# Designing a nanobody against NirD

The site considered here on NirD, the small subunit of nitrite reductase from Streptomycetaceae, poses a mixed chemical problem. Acidic loops lie beside a patch of nonpolar side chains and exposed backbone. A binder covering both has to replace the water around carboxylates and peptide groups with suitable partners while also fitting against hydrocarbon.

Target sequence: MHRTERARTVELGTPDGHWIAVCDALELEPDSGTAVLLPGGDQAAVFRTAAGELLAVGNRDPFADAWAIADGITGSVDGTPTVSSPLHKRLFDLRTGACLDDPSRTLPTWPVRLHPAA

Starting nanobody: EVQLVESGGGLVQPGGSLRLSCAASGFTISSSRMSWVRQAPGKGLEWIGRIREDGRPKYNPSLKSLVTISRDNSKNTLYLQMNSLRAEDTATYYCARRGSSKSSSGDGLDIWGQGTTVTVSS

A model of the two together, with the target as the first chain:
Amino acid sequence: MHRTERARTVELGTPDGHWIAVCDALELEPDSGTAVLLPGGDQAAVFRTAAGELLAVGNRDPFADAWAIADGITGSVDGTPTVSSPLHKRLFDLRTGACLDDPSRTLPTWPVRLHPAA
Amino acid sequence: EVQLVESGGGLVQPGGSLRLSCAASGFTISSSRMSWVRQAPGKGLEWIGRIREDGRPKYNPSLKSLVTISRDNSKNTLYLQMNSLRAEDTATYYCARRGSSKSSSGDGLDIWGQGTTVTVSS
């Protein structure tokens, strides 16, 4: 099916209350993250869960010092959506960014929305 | 034996282009998600992009305008085309396969090539 409708945009919320456009909603895939650029050269990984929840965490894997979280394996632990880096098996909670095995290691997170709203 | 062998690295001038190859043996390249990853001297690993079994690529957004991932299924070979090369693109470039088994290797990149070195210098 080829869309002719106006595409929705994924936006991330900044700490100062602004929203920034980071990608087309059509770039989001159900079994993969999407790496996006942030101001200042940082990157986020944006995920859409099977339930339709939009979540964003930092793209840098703190254990491997690699920009790889978006290519990670998504899953669920006790109802919590998770991702692991492709470079190891450690799991990060997609809502909080915390590593499940080492809560002192945390990915940054951002609020995510579609614009216009679904 | 499952093996990945990168080639095509070398010295290139800034602004130049280079195509890297990754020859796969022991498995069919289109049956797995394949990735390119690089590591600059003294730096961490940087994911470049991947191509899915169905041929759909995705890229690191910092590199998206400069790189193209493709494959030739008849040659069982993955490619990385790089354009407008800069000094910061100097790195060892690896291809890697995502594991397909849920027993252990389905969680990440399980087979890596030896890497090929690209040096961007005038």

Numbering is sequential along each chain and follows no antibody scheme. All structures are computed, and each effect on binding is a judgment from a prediction model's scoring of the interface, with nothing measured.

In the starting model, the binder's CDR2 residues Arg50, Arg52, Arg56 and Lys58 gather around target Glu29, while its Arg33, Ser35 and Trp47 engage target Asp71. CDR3 lies along target Ile73, Pro86 and Lys89. Each design is made from, and compared with, the best so far, called the reference.

## The acidic loops and the CDR3 edge

The first design combines R33L, R56N, K58F and R98Y, and it scores far below the starting reference. The binder gives up the salt bridges from Arg33 to target Asp71 and from Arg56 to target Glu29. It also replaces Lys58, which hydrogen-bonds to target Glu27 and Thr34, and Arg98, which rests on target Ile73. The model cannot place this variant reliably. Removing so much positive charge opposite an acidic surface is a likely cause, though no single change can be blamed.

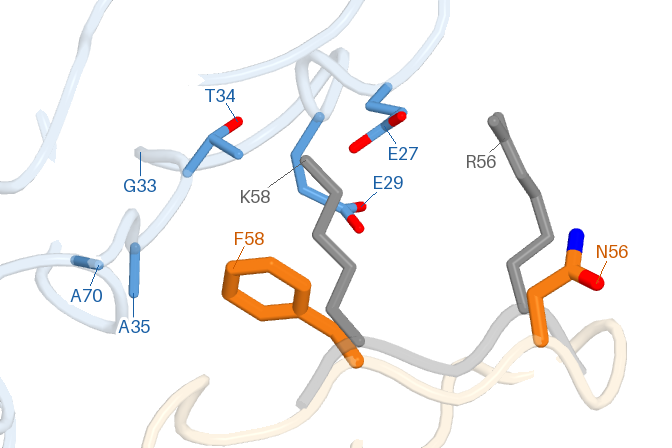
K58F and R56N near target Glu27, Glu29 and Thr34, with old side chains in gray, new ones in orange and target residues in blue. Throughout, dashed lines are the polar contacts of just the one model drawn; the discussion ignores those that don't recur across predictions.

With S105G and G108S in CDR3, predicted binding is essentially unchanged. Binder position 105 only grazes target Lys89 as either residue, and Ser108 brushes target Pro86, Leu87 and His88. Elsewhere, binder Lys64 gains a salt bridge to target Glu27 without evident benefit, and the reference stays.

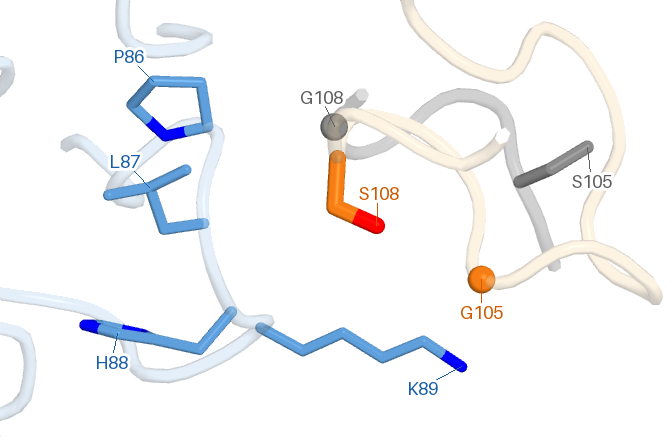
G108S and S105G beside target Pro86, Leu87, His88 and Lys89.

A design carrying S35T, G106P and D107G scores about level with the reference. The binder loses the Ser35 hydrogen bond to target Asp71, the Asp107 salt bridge to target Lys89 and, indirectly, the Arg56 bridge to target Glu29. Its new Pro106 packs against target Lys89. Either that packing compensates or the lost contacts are worth little here, as is common for salt bridges exposed to water. The changes are not kept.

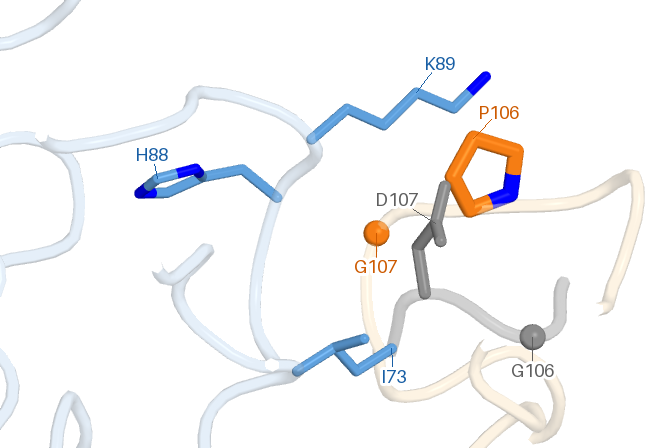
D107G and G106P with target Ile73, His88 and Lys89.

When R50E, K58Y, S105N and D107W are combined, predicted affinity falls sharply, and no dependable binding geometry emerges. In the reference, binder Arg50 pairs with target Glu29 and lies against target Asp71, so a glutamate here would probably be repelled by both. The replacement of binder Lys58 and the bulk of Trp107 may also contribute.

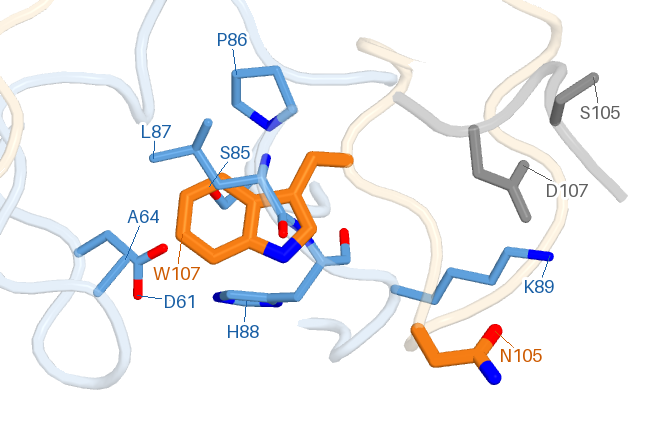
D107W and S105N, laid onto the reference pose, near the target stretch from Ser85 to Lys89.

## CDR3 and the target loop around Pro86

The pair D107G and G108H is predicted to strengthen binding. Binder Gly108 only skims target Ile73 and Pro86, whereas histidine packs against both and against target His88 and Lys89. It also hydrogen-bonds to target Ser84 and the backbone of Ser85 and His88. A compact, polar ring seems well suited to this mix of hydrocarbon and peptide groups, although Gly107 may help the loop accommodate it. The bridge from binder Asp107 to target Lys89 again appears dispensable. This design becomes the reference.

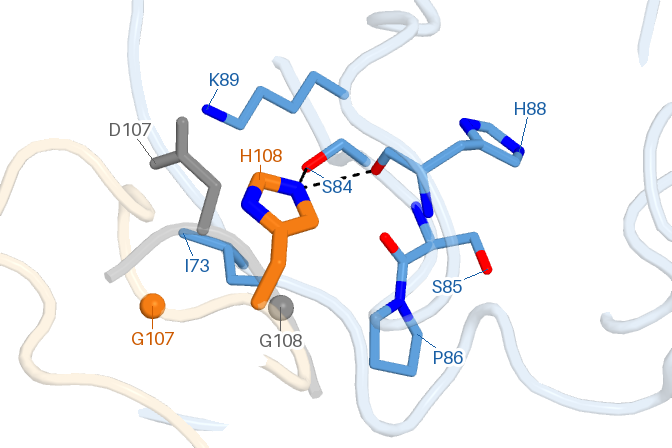
G108H and D107G among target Ile73, Ser84, Ser85, Pro86, His88 and Lys89.

After K58N, S104G and H108G, the modelled interface deteriorates. Binder Gly108 retains only glancing contact where the histidine packs and hydrogen-bonds. The shorter, neutral Asn58 loses the lysine's salt bridge to target Glu29 and its hydrogen bonds to target Gly33 and Thr34, while binder position 104 loses a backbone hydrogen bond to target Lys89. With losses in both CDR2 and CDR3, the cost cannot be apportioned.

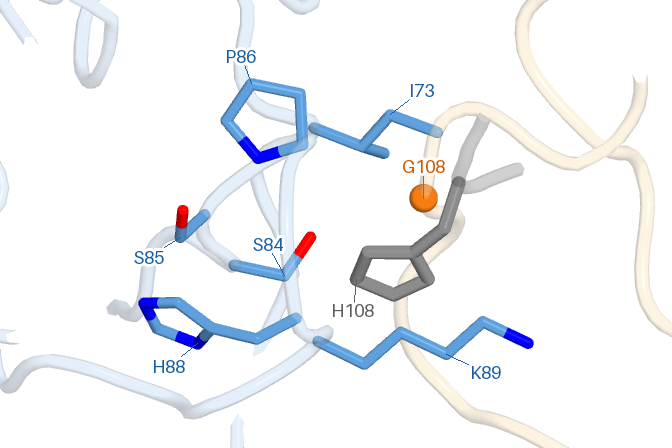
H108G opposite target Ile73, Ser84, Pro86 and His88.

The combination of R33G, S104V, G106F and G107Y greatly reduces predicted binding and leaves the binder's placement uncertain. It removes the salt bridge from binder Arg33 to target Asp71 and puts aromatic rings on glycine positions that lie close to target Ile73. Glycine allows backbone shapes that other residues disfavor, so a distorted CDR3 is as plausible a cause as the missing charge.

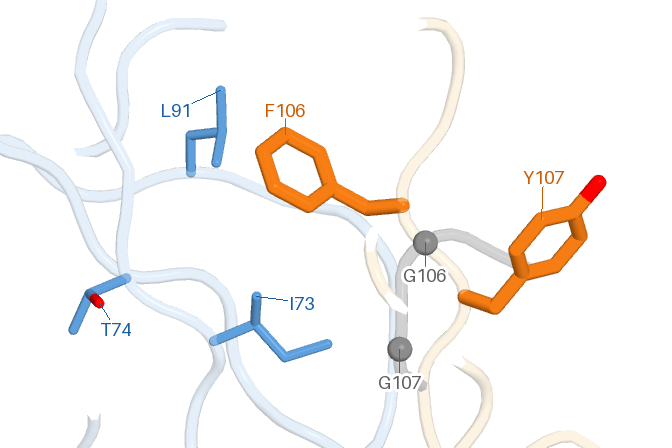
G106F and G107Y near target Ile73, Thr74 and Leu91.

The design with G107S and H108G scores below the reference. Binder position 107 makes only faint contact as either glycine or serine, while position 108 loses its packing and its hydrogen bonds to target Ser84, Ser85 and His88. New contacts elsewhere, including binder Leu109 against target Leu87, do not make up the difference. This suggests that the histidine is useful in this version of the loop, though Ser107 may carry its own cost.

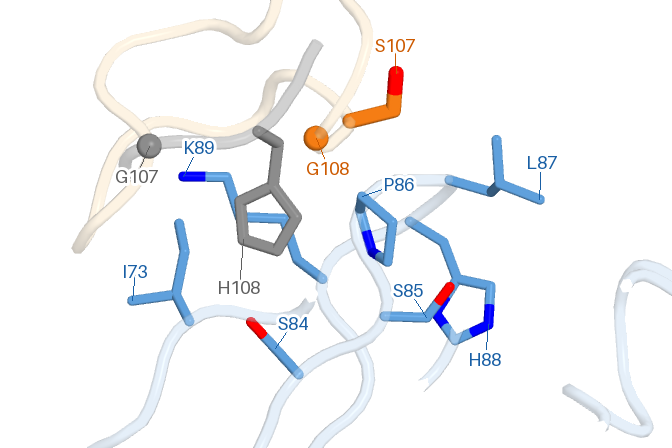
H108G and G107S with target Ile73 and the stretch from Ser84 to Lys89.

With R98L, H108G and L109Y, predicted affinity rises. The histidine's contacts disappear again, but binder Tyr109 keeps the leucine's backbone hydrogen bond and packing with target Pro86, extends onto target Leu87 and hydrogen-bonds to target Asp71. Binder Leu98 still covers target Ile73, while giving up the arginine's polar contacts with target Asp71 and Gly72. Tyrosine plausibly suits this boundary because its ring can meet nonpolar surface while its hydroxyl reaches an acid. The gain belongs to the changes as a group, and all three pass into the new reference.

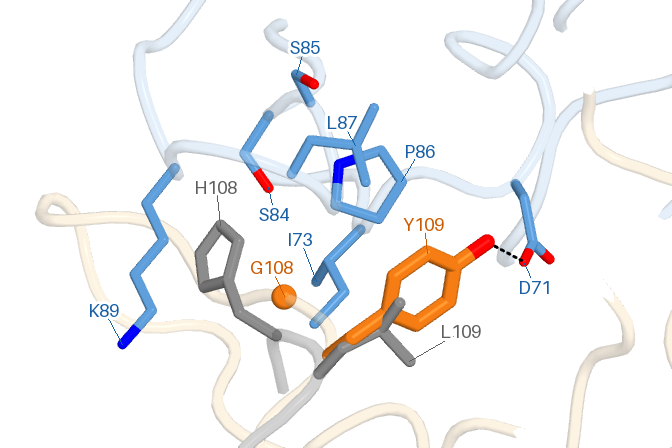
H108G and L109Y beside target Asp71, Ile73, Pro86 and Leu87.

## Around target Asp71, Glu29 and Asp31

Introducing S35K and S101V is predicted to weaken binding severely, and the model finds no convincing complex. Binder Ser101 has no stable target contact in the reference, but Ser35 hydrogen-bonds to target Asp71, as do binder Trp47 and Tyr109. Although lysine complements the acid's charge, it is probably too long for this crowded spot. An effect of Val101 on loop shape cannot be excluded.

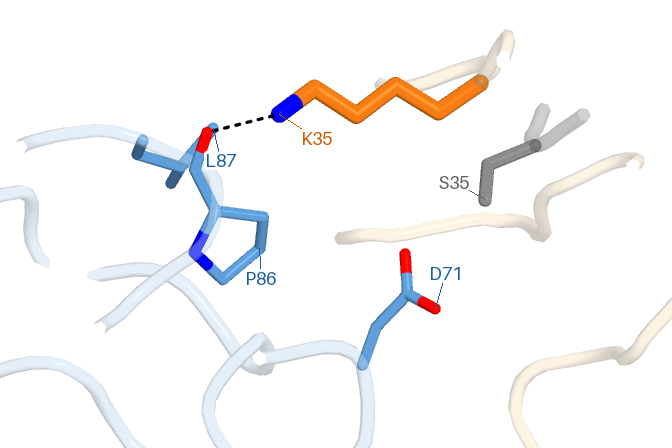
S35K with target Asp71, Pro86 and Leu87.

S35T, R52K, S101F and S105M together leave predicted binding about the same. Binder Thr35 preserves the hydrogen bond to target Asp71, and Lys52 preserves the salt bridges to target Glu29 and Asp31, so keeping the chemical character appears sufficient at these positions. In CDR3, Phe101 finds no lasting partner and Met105 merely brushes target Lys89. The reference is retained.

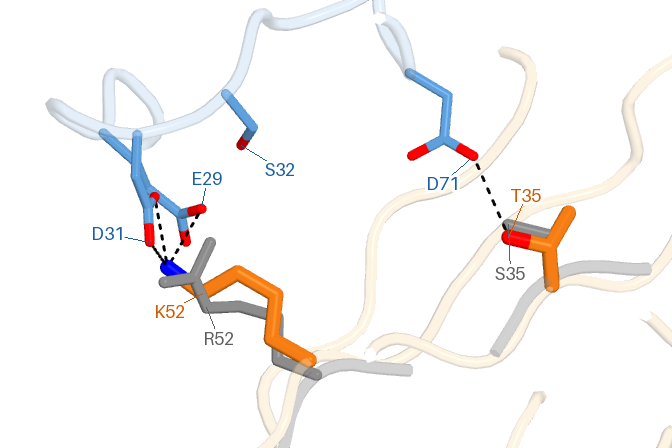
R52K and S35T facing target Glu29, Asp31, Ser32 and Asp71.

For S35T, R50V, K102R and Y109H, predicted affinity falls steeply, with no trustworthy pose to inspect. Valine cannot reproduce the salt bridge from binder Arg50 to target Glu29 or its hydrogen bond to target Ser32. Histidine may be too short to link target Leu87 and Asp71 as Tyr109 does. These are the likelier causes, since binder Thr35 is tolerated in other designs and Lys102 has no consistent contact.

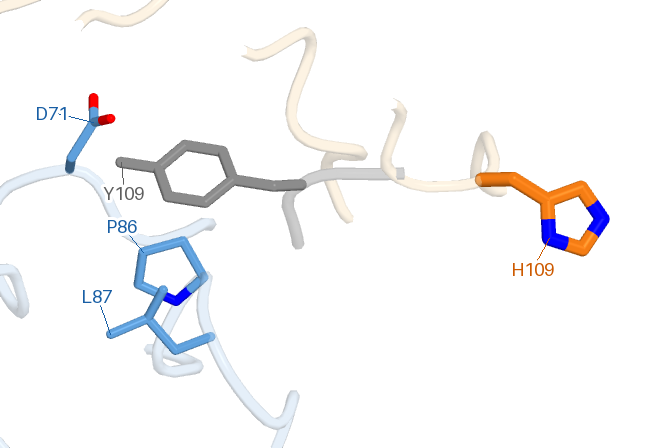
Y109H, laid onto the reference pose, with target Asp71, Pro86 and Leu87.

Pairing R52G with S104P reduces predicted binding. Binder Gly52 loses the salt bridges to target Glu29 and Asp31, and nearby Lys58 lets go of target Thr34. At binder position 104, only a slight touch on target Val77 disappears. Set beside the tolerated lysine, this points to a need for positive charge at position 52, although the proline's effect is not separated.

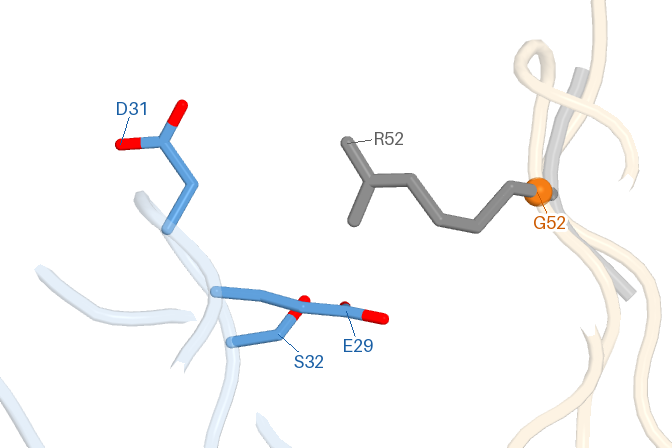
R52G opposite target Glu29, Asp31 and Ser32.

A design with R52L, S101Y, S105L and Y109R scores far below the reference and cannot be positioned with confidence. Binder Leu52 offers no charge to target Glu29 and Asp31. Arg109 could in principle pair with target Asp71, but it lacks the ring that lies on target Pro86 and Leu87. Disturbing the acidic and nonpolar contacts at once may explain the size of the drop.

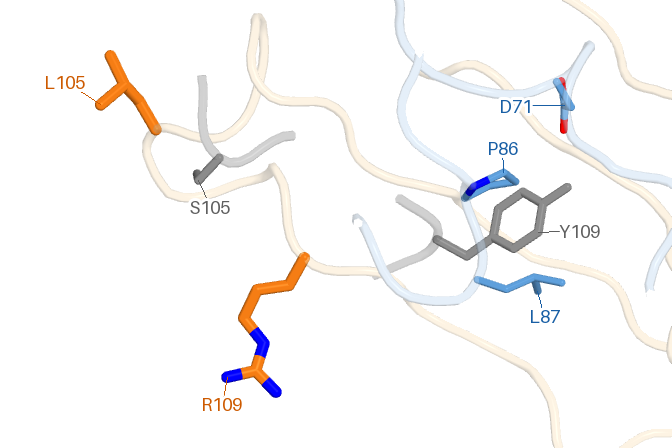
Y109R and S105L, laid onto the reference pose, with target Asp71, Pro86 and Leu87.

## The middle of CDR3 and its neighbors

With D54S, G99P, K102I and S104P, the modelled interface improves. Binder Ile102 packs against target Asp31, whereas the lysine has no settled partner. Pro104 lightly touches target Ser76, Val77 and Leu91, and neither Ser54 nor Pro99 holds a contact with the target. These side-chain contacts explain little by themselves. In this design, however, binder Ser101 and Ser103 form backbone hydrogen bonds with target Thr74, so the prolines may favor a loop shape that fits along the target strand. All four changes enter the reference.

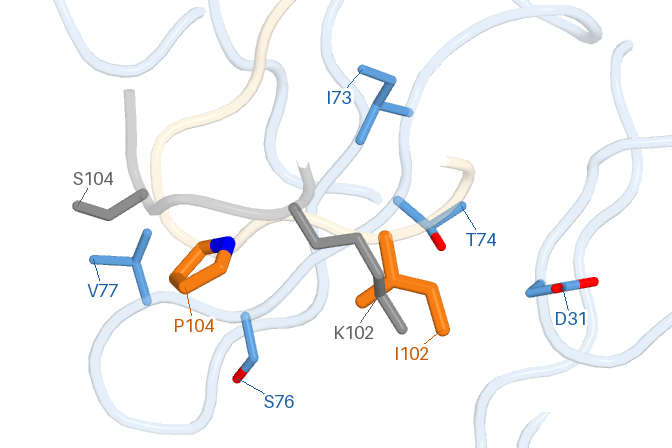
K102I and S104P near target Asp31, Thr74, Ser76 and Val77.

The set I102N, S103M and G108Y is predicted to weaken binding. Binder Asn102 loses the packing on target Asp31, and Met103 no longer pairs with the backbone of target Thr74. Since methionine has the same backbone groups as serine, the loop has presumably shifted. Binder Tyr108 gains packing against target Pro86, His88 and Lys89, but it either fails to compensate or contributes to that shift.

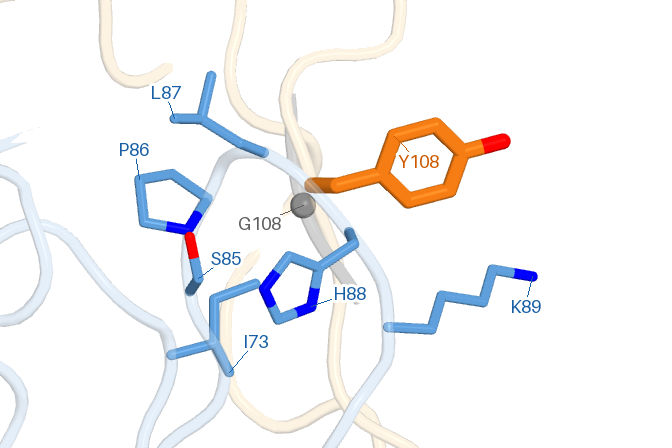
G108Y beside target Pro86, His88 and Lys89.

When R50Q, R56W, S105L and G108F are made together, predicted binding is greatly reduced. Binder positions 50 and 56 both lose their salt bridges to target Glu29. Gln50 hydrogen-bonds to target Asp71 instead, and Trp56 makes no persistent contact. In CDR3, Phe108 packs against target Pro86, Leu87 and Lys89, while Leu105 stays peripheral. The added nonpolar contact does not appear to replace charge pairing in CDR2.

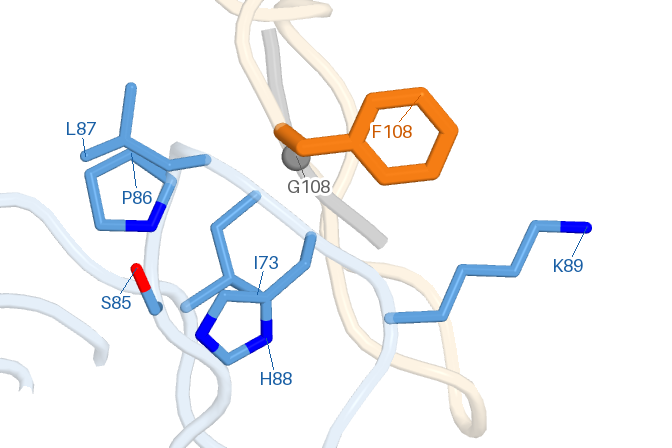
G108F beside target Pro86, Leu87 and Lys89.

## The interface as a whole

The best design overall is the reference formed by D54S, G99P, K102I and S104P, which also inherits D107G, R98L and L109Y. It scores far above the starting nanobody, although confidence in its predicted interface is only moderate.

Final nanobody: EVQLVESGGGLVQPGGSLRLSCAASGFTISSSRMSWVRQAPGKGLEWIGRIRESGRPKYNPSLKSLVTISRDNSKNTLYLQMNSLRAEDTATYYCARLPSSISPSGGGYDIWGQGTTVTVSS

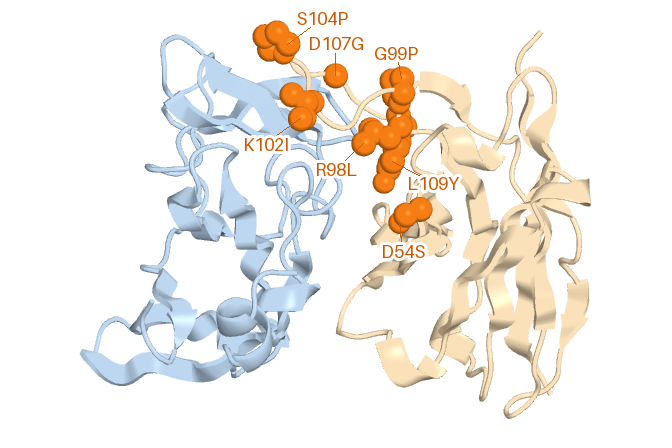
The whole final complex, with the target in pale blue, the binder in pale orange and the side chains that differ from the start as orange spheres.

The predictions favor a binder that meets the acidic loops with positive charge: Arg50, Arg52, Arg56 and Lys58 around target Glu29, and Arg33 at target Asp71. Lysine appears acceptable at binder position 52, while position 35 suits a small hydroxyl side chain, serine or threonine. The framework supplies further contacts whose importance is untested, with Trp47 on target Ala68 and Asp71, Leu45 and Trp112 on target Leu87, and Asn60, Pro61 and Ser62 around target Gln43.

In CDR3, the favored arrangement has Leu98 on target Ile73, Ile102 against target Asp31, and Tyr109 spanning target Asp71, Pro86 and Leu87. Prolines at binder positions 99 and 104 flank backbone pairing with target Thr74, and glycines occupy 107 and 108. Histidine at 108 looks useful alongside Arg98 and Leu109, but is untested with Tyr109. Because these features arrive in groups, they are best carried over together.

The predictions disfavor designs that strip or reverse the positive charge facing the acids, put a long side chain at binder position 35, or exchange Tyr109 for histidine or arginine. Extra aromatic bulk at binder positions 106 to 108 should not be expected to make up for lost salt bridges or backbone hydrogen bonds.